# Substitutions in a nanobody against a bacterial DUF1971 domain-containing protein

The nanobody covered a surface of the bacterial DUF1971 domain-containing protein made up of strands, loops and a short helical segment. Prolines, phenylalanines and a leucine offered nonpolar contact there, alongside charged lysines and glutamates.

Target sequence: MNSLPDHVQQYSTSPVFTEETVPKGLLKNHNTKSGVWGLICVSEGELEYTIEDKEVHILNPNKKGVVEPEIKHHIKPLGSVSFYIKFFK

Starting nanobody sequence: QVQLQESGGGLVQAGSSLRLACAATGSITFSYSAGWYRQAPGKQRGMVAIIRGDGTIYYADSVKGRFTISRDNAKNTVYLQMNSLKPEDTATYYCHAITSDDSGGGRYIGFYWGQGTQVTVSS

Predicted structure:
């Protein structure tokens, strides 16, 4: 997965989600909006991050997930997990 | 322009009730998730209540039995009924929504915060 560009700035942060509170729409393939980057931050546990037809990553407190604009992706909790998403543009 | 508009906050006495409302404008629905979060000065923003698209509801332990989240899809509005209010419930209350935005011909998911409404509970 690509790194965040140096020129983007954080403009929002999601609530903290758990395996129980994560919206089901995030567990199915979906796209980020044009021009918007996401950074998946795991506080506790593990989260599988899939970039459709390209890559699968296991995220944890030491490994963040970068979501490029418009990429088709989804996430999957791997047991108990706590995470949130930062948004940049 | 997509916006969440909160209302119903105020200054009340302990033991009172308030009802917060969060109305979505534009093409937003509460299809994936809607919820209420609160933040007191010097604290992190914490979950109060969430209602998921399938109707599953979660409450913070501190509000169980006192607060009720509900959704009116016809009015595109989410409510938080707050009963038996305590001084420790004093905070800015924020609405959050996660919804699909199909207007661009794709499956895009949007994350939205309201501006917040102050709830102050005096003893």
């Amino acid at each position: 997965m690509n790194s965040l560009p140096d020129h983007v700035q954080q403009y929002s942060t999601s609530p903290v989600f758990t395996e129980e509170t994560v919206p089901k729409g995030l567990l199915k393939n979906h796209n980020t909006k044009s021009g918007v980057w996401g950074l998946i931050c795991v506080s506790e546990g593990e989260l599988e991050y899939t970039i459709e037809d390209k890559e699968v990553h296991i995220l944890n407190p030491n490994k963040k997930g970068v979501v490029e604009p418009e990429i088709k992706h989804h996430i999957k909790p791997l047991g108990s997990v706590s995470f949130y998403i930062k948004f940049f543009k | 322009q997509v916006q969440l508009q909160e209302s119903g906050g105020g200054l009340v006495q302990a033991g009172s009730s308030l009802r917060l409302a969060c109305a979505a404008t534009g093409s937003i629905t509460f299809s994936y998730s809607a919820g209420w979060y609160r933040q007191a000065p010097g604290k992190q923003r914490g979950m109060v209540a969430i209602i998921r698209g399938d109707g599953t509801i979660y409450y913070a332990d501190s509000v169980k039995g006192r607060f009720t989240i509900s959704r009116d899809n016809a009015k595109n509005t989410v409510y938080l009924q707050m009963n038996s209010l305590k001084p420790e419930d004093t905070a800015t209350y924020y609405c959050h929504a996660i919804t699909s935005d199909d207007s661009g011909g794709g499956r895009y998911i949007g994350f939205y915060w309201g501006q917040g409404t102050q709830v102050t509970v005096s003893s």

Residues were numbered sequentially along each chain, without an antibody numbering scheme. At the start, CDR1 and CDR2 lay against the target from E20 to G25. CDR3 covered target F17, L26, F87 and the strand from H30 to K33, while the framework met target P15. All structures and outcomes described here were computed by a model, and none was measured in a laboratory.

(1) The first substitution was G to D at position 53 in CDR2, where the glycine had no lasting contact with the target. The mutant was far more likely to bind, by the model, and became the best design so far. D53 rested on target P23 and K24 and hydrogen-bonded to the backbone of K24 and G25. Its carboxylate probably suited the exposed amides at the start of the helix.

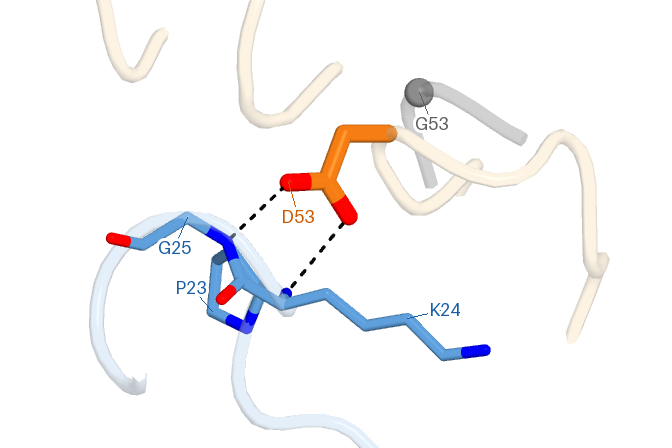
G to D at position 53 beside target P23, K24 and G25, with the old side chain gray, the new one orange and target residues blue. Here and below, any dashes link polar atoms that lie close in one sampled model; some don't hold up in repeat predictions, and the text doesn't count them.

(2) This mutant combined I to L at position 50 with D to V at position 54, both in CDR2. I50 had touched target T21, and D54 had formed a salt bridge with target K24. The pair was predicted to destabilize the complex greatly and was dropped. Both new residues touched the same partners, but the salt bridge was gone. Losing the charge was a plausible cause, although the leucine could have contributed.

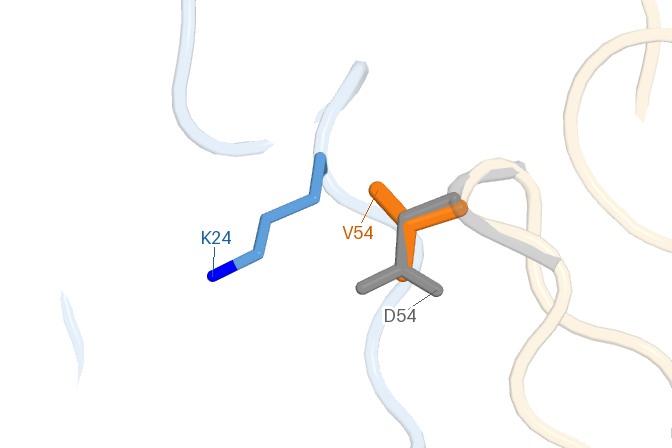
D to V at position 54, shown with target K24.

(3) In CDR1, Y to E at position 32 replaced a ring that lay against target G25. The substitution was predicted to stabilize the complex and was kept. E32 only grazed target P23 and G25, but binder R107 gained hydrogen bonds to the backbone of target G25 and K28. Glutamate may have made room for that arginine and attracted it.

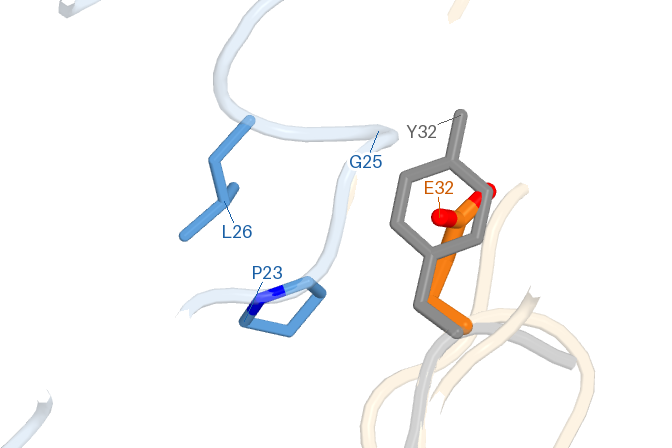
Y to E at position 32, near target P23, G25 and L26.

(4) I to T at position 109 altered a CDR3 residue that touched target H30 and paired its backbone with target N31. By the model, this mutant was less likely to bind, and it was set aside. T109 retained those contacts, while binder R107 stopped resting against target K28. The position may have preferred a larger, less polar side chain.

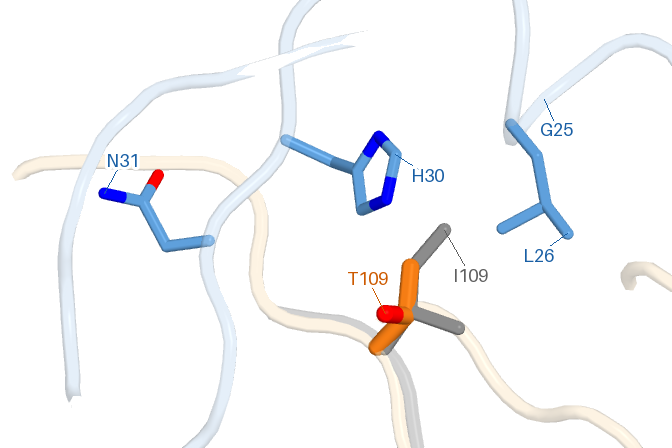
I to T at position 109, with target G25, L26, H30 and N31.

(5) E to Y at position 32 was paired with D to E at position 54. E32 had brushed target P23 and G25, and D54 had been salt-bridged to target K24. Together they were predicted to destabilize the complex, so neither was kept. Tyrosine returned to G25, and binder R107 lost its bonds to target G25 and K28, reversing the gain in mutant 3. E54 touched K24 without a salt bridge, suggesting that side-chain length also mattered.

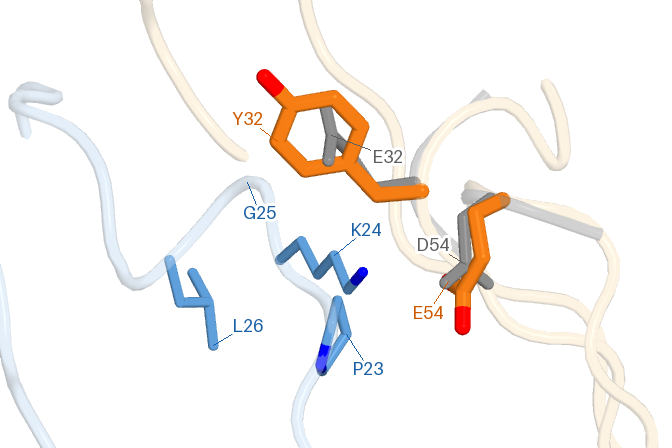
E to Y at position 32 and D to E at position 54, beside target P23 through L26.

(6) Y to F at position 108 removed the hydroxyl from a CDR3 ring lying on target N31 and T32. Predicted stability was essentially unchanged, and tyrosine stayed. F108 held the same contacts and also reached target E70, so the hydroxyl appeared dispensable.

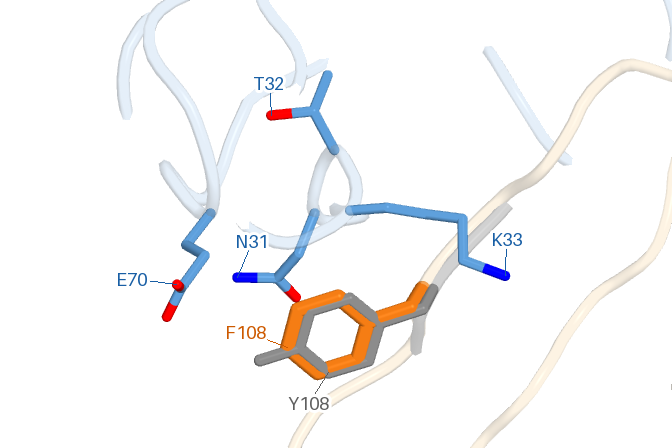
Y to F at position 108, with target N31, T32, K33 and E70.

(7) S to T at position 33 enlarged a CDR1 residue in faint contact with target P23. The model rated the mutant less likely to bind, and serine was retained. Threonine sat more firmly against P23, but binder I109 lost its backbone bond to target N31. The added methyl group may have shifted the binder at the expense of CDR3.

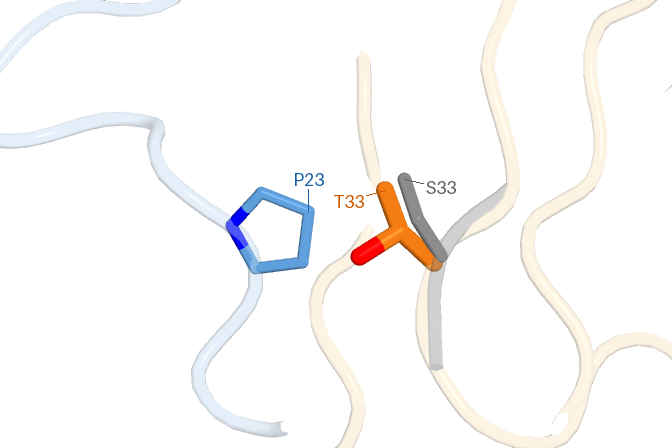
S to T at position 33, next to target P23.

(8) Y to K at position 58 in CDR2 came with D to Y at position 102 in CDR3. Y58 had touched target E20 and T21 and bonded to the E20 backbone, whereas D102 had no consistent partner. The mutant was more likely to bind, by the model, and both substitutions were carried forward. K58 only skimmed E20, and Y102 made no lasting contact. Attraction between lysine and E20 was possible, but the contacts did not explain the gain or assign it to either substitution.

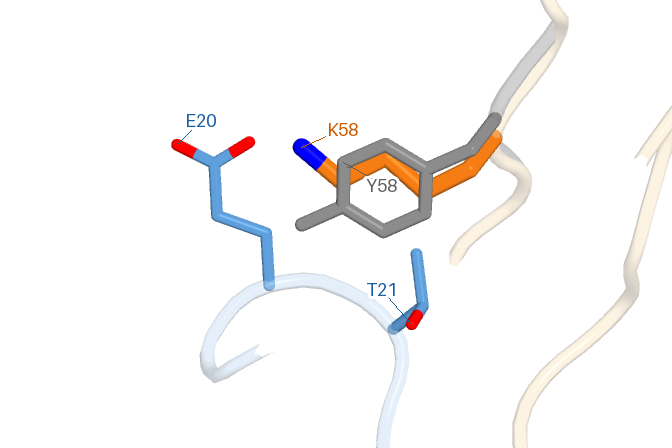
Y to K at position 58, near target E20 and T21.

(9) The next mutant carried K to G at position 58 and Y to F at position 108. K58 had lightly touched target E20, and Y108 had lain on target N31, T32 and E70. The combination was predicted to destabilize the complex and was discarded. F108 preserved the ring's contacts, while G58 had no regular partner. Since phenylalanine had been neutral in mutant 6, glycine was the likelier cause, perhaps through lost charge or added flexibility.

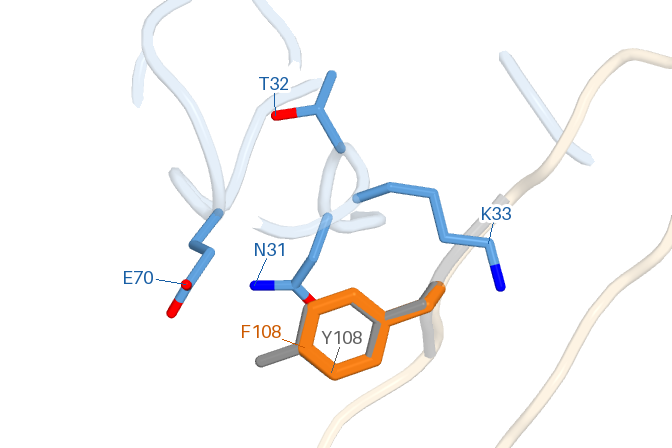
Y to F at position 108, beside target N31, T32, K33 and E70.

(10) D to R at position 53 reversed the charge of the residue that touched target P23 and bonded to the backbone of target K24 and G25. Binding became less likely, by the model, and aspartate remained. R53 found no stable contact. A long, positive side chain was probably a poor match for backbone amides next to a lysine.

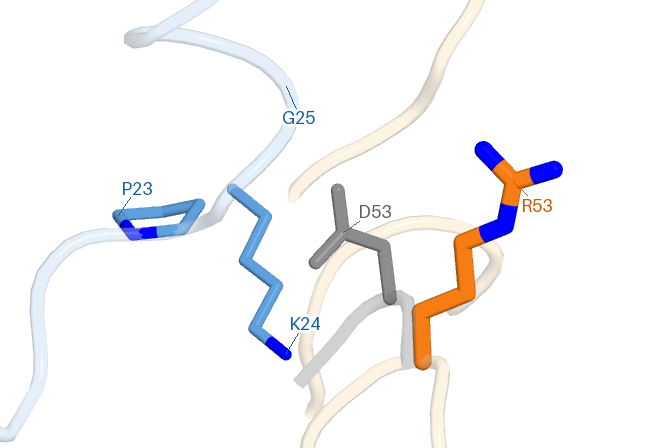
D to R at position 53, with target P23, K24 and G25.

(11) R to P at position 107 replaced a CDR3 residue hydrogen-bonded to target G25, K28, N29 and N31. A large destabilization of the complex was predicted, and the mutant was dropped. P107 touched target H30 and kept the backbone pairing with N31, but the other bonds vanished, as did those from binder D53 to the helix. Proline has no hydrogen-bond donor, which likely accounted for much of the loss.

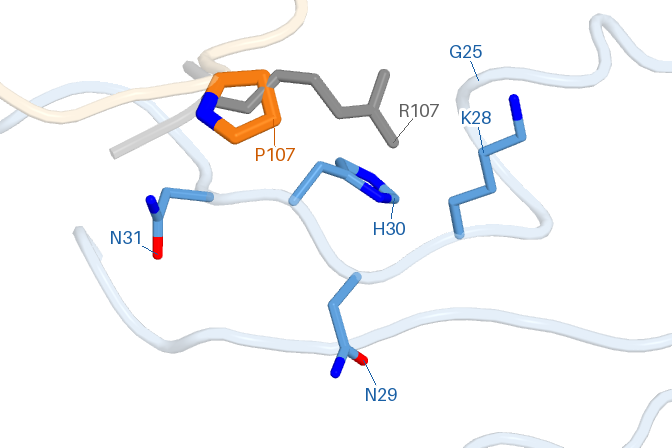
R to P at position 107, among target G25 and K28 through N31.

(12) E to M at position 32 was combined with Y to L at position 108. E32 had grazed target P23 and G25, while Y108 had covered target N31, T32 and E70. By the model, the mutant was far less likely to bind, and it was not kept. M32 pressed against target P23, G25 and L26, L108 moved to target L26 and H30, and binder R107 lost its bonds to target G25 and N29. The new nonpolar contacts may have displaced CDR3, though neither substitution was tested alone.

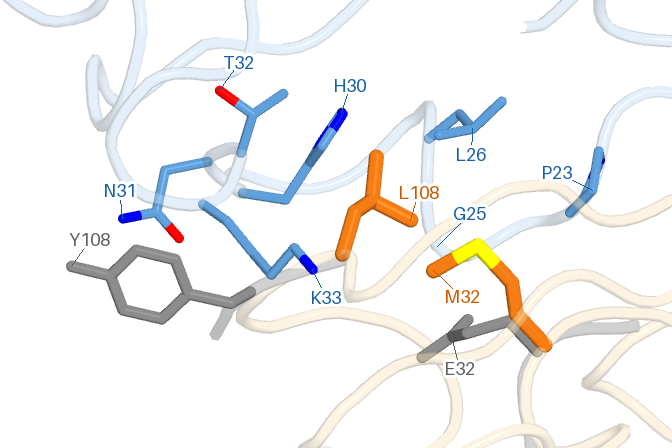
Y to L at position 108 and E to M at position 32, with target P23, G25, L26 and H30 through K33.

(13) E to Q at position 32 accompanied R to A at position 52 in CDR2. E32 had sat at the edge of target P23 and G25, and R52 had touched target T21 and bonded to the target E20 backbone. The pair was predicted to destabilize the complex strongly and was discarded. Q32 bonded to the G25 backbone, A52 had no lasting contact, and binder D53 lost its bond to G25. Either the missing charge at 32 or the short side chain at 52 could have been responsible.

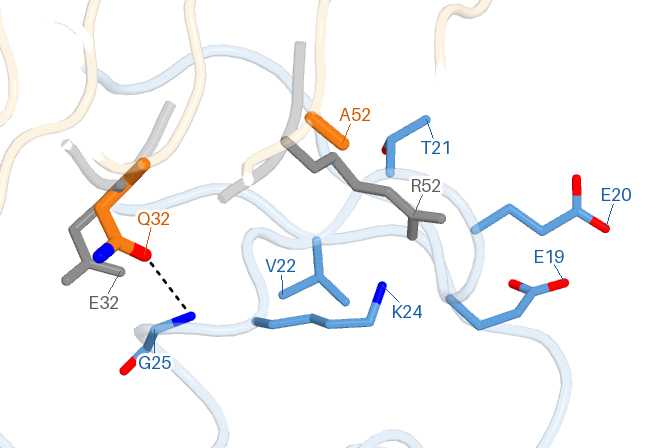
R to A at position 52 and E to Q at position 32, near target E19 through V22, K24 and G25.

(14) Y to L at position 112 changed a CDR3 residue hydrogen-bonded to target K33. The model found this mutant much less likely to bind, so tyrosine stayed. L112 did not engage the target, presumably because it lacked both the reach and the hydroxyl to meet the lysine.

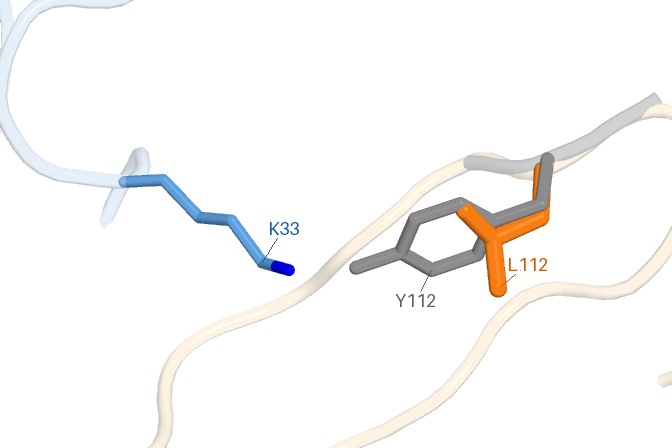
Y to L at position 112, shown with target K33.

(15) R to L at position 52 was tested with D to E at position 101 in CDR3. R52 had engaged target E20 and T21, and D101 had brushed target K33. The mutant was about as likely to bind, by the model, as the best design so far, which stood. L52 lay against target T21 and P23, while E101 had no regular partner. Nonpolar contact may have offset the lost hydrogen bond to E20.

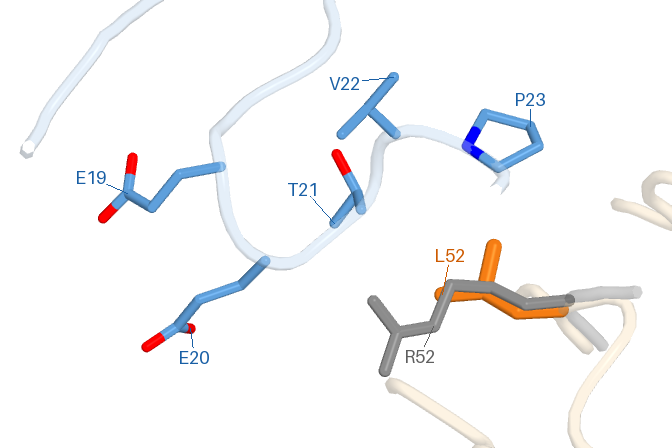
R to L at position 52, beside target E19 through P23.

(16) R to Q at position 52 was made alone, again replacing the arginine that met target E20 and T21. It had little effect on predicted stability and was not adopted. Q52 bonded to the backbone of target V22 and K24, while binder D53 lost contact with target P23 and K24. These gains and losses apparently cancelled.

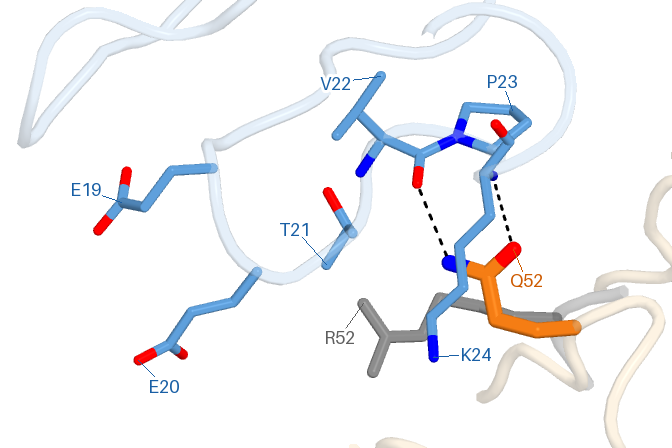
R to Q at position 52, with target E19 through K24.

(17) H to K at position 96 exchanged a CDR3 ring that rested on target P15. The substitution was predicted to destabilize the complex severely, and histidine was retained. K96 still touched P15, and although binder D53 slipped from target P23, the contacts did not explain so large an effect. A flexible, charged chain may have suited the proline less well than a flat ring.

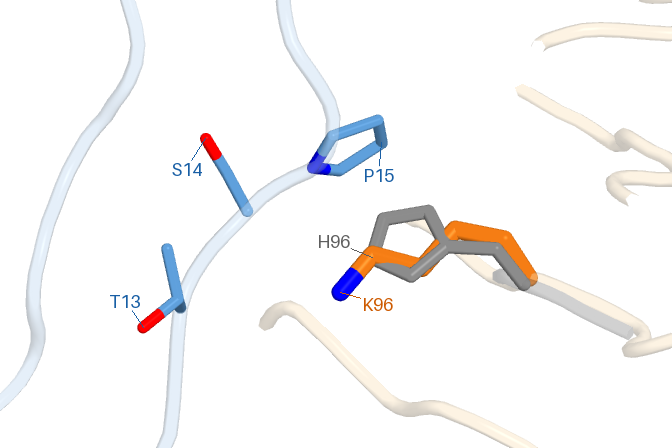
H to K at position 96, near target T13, S14 and P15.

(18) D to G at position 53 was joined by I to L at position 109. D53 had held the target from P23 to G25, and I109 had met target H30 and N31. The mutant was less likely to bind, by the model, and was set aside. G53 lost the aspartate's contacts, and L109 touched target L26 and H30 without the backbone bond to N31. Mutant 1 pointed to the missing aspartate as a cause, leaving the leucine's share unknown.

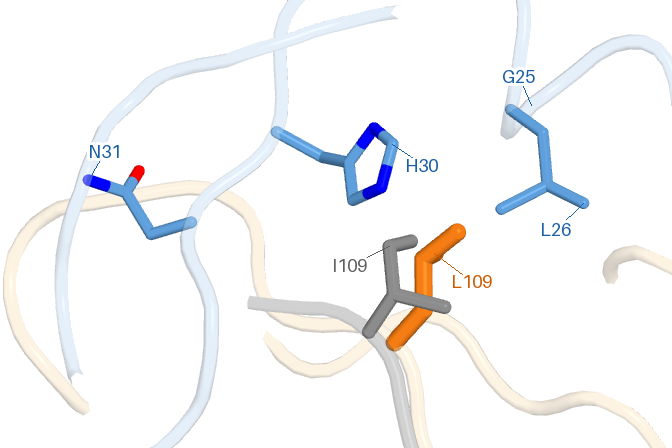
I to L at position 109, with target G25, L26, H30 and N31.

The best design overall was mutant 8, which carried Y to E at position 32, G to D at position 53, Y to K at position 58 and D to Y at position 102. By the model, it was far more likely to bind than the starting nanobody, and its interface was predicted with confidence.

Final sequence: QVQLQESGGGLVQAGSSLRLACAATGSITFSESAGWYRQAPGKQRGMVAIIRDDGTIKYADSVKGRFTISRDNAKNTVYLQMNSLKPEDTATYYCHAITSDYSGGGRYIGFYWGQGTQVTVSS

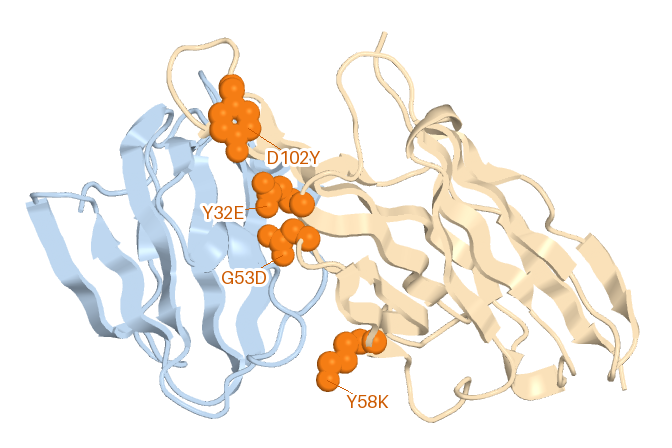
The whole final complex, with the target pale blue, the binder pale orange and side chains that differ from the start as orange spheres.

The predictions favored a binder that hydrogen-bonded to the target's backbone around the short helix, through a short acid at position 53 and an arginine at 107. Glutamate was preferred to tyrosine at 32, apparently because it let that arginine reach the helix. The model also favored histidine at 96 against target P15, tyrosine at 112 for target K33, isoleucine at 109 and a small serine at 33. Evidence from paired substitutions, which was less certain, supported aspartate at 54 for target K24, and lysine at 58 together with tyrosine at 102. Position 108 accepted either tyrosine or phenylalanine, and 52 tolerated glutamine or, in a double mutant, leucine. Binder Y37, I98, F111 and W113 covered the nonpolar surface around target P15, F17 and F87 but were never varied.

The predictions argued against arginine at 53, lysine at 96, proline at 107, leucine at 112 and threonine at 33 or 109. Closer contact from CDR1 brought no predicted benefit when it came with the loss of CDR3 hydrogen bonds to the target's backbone.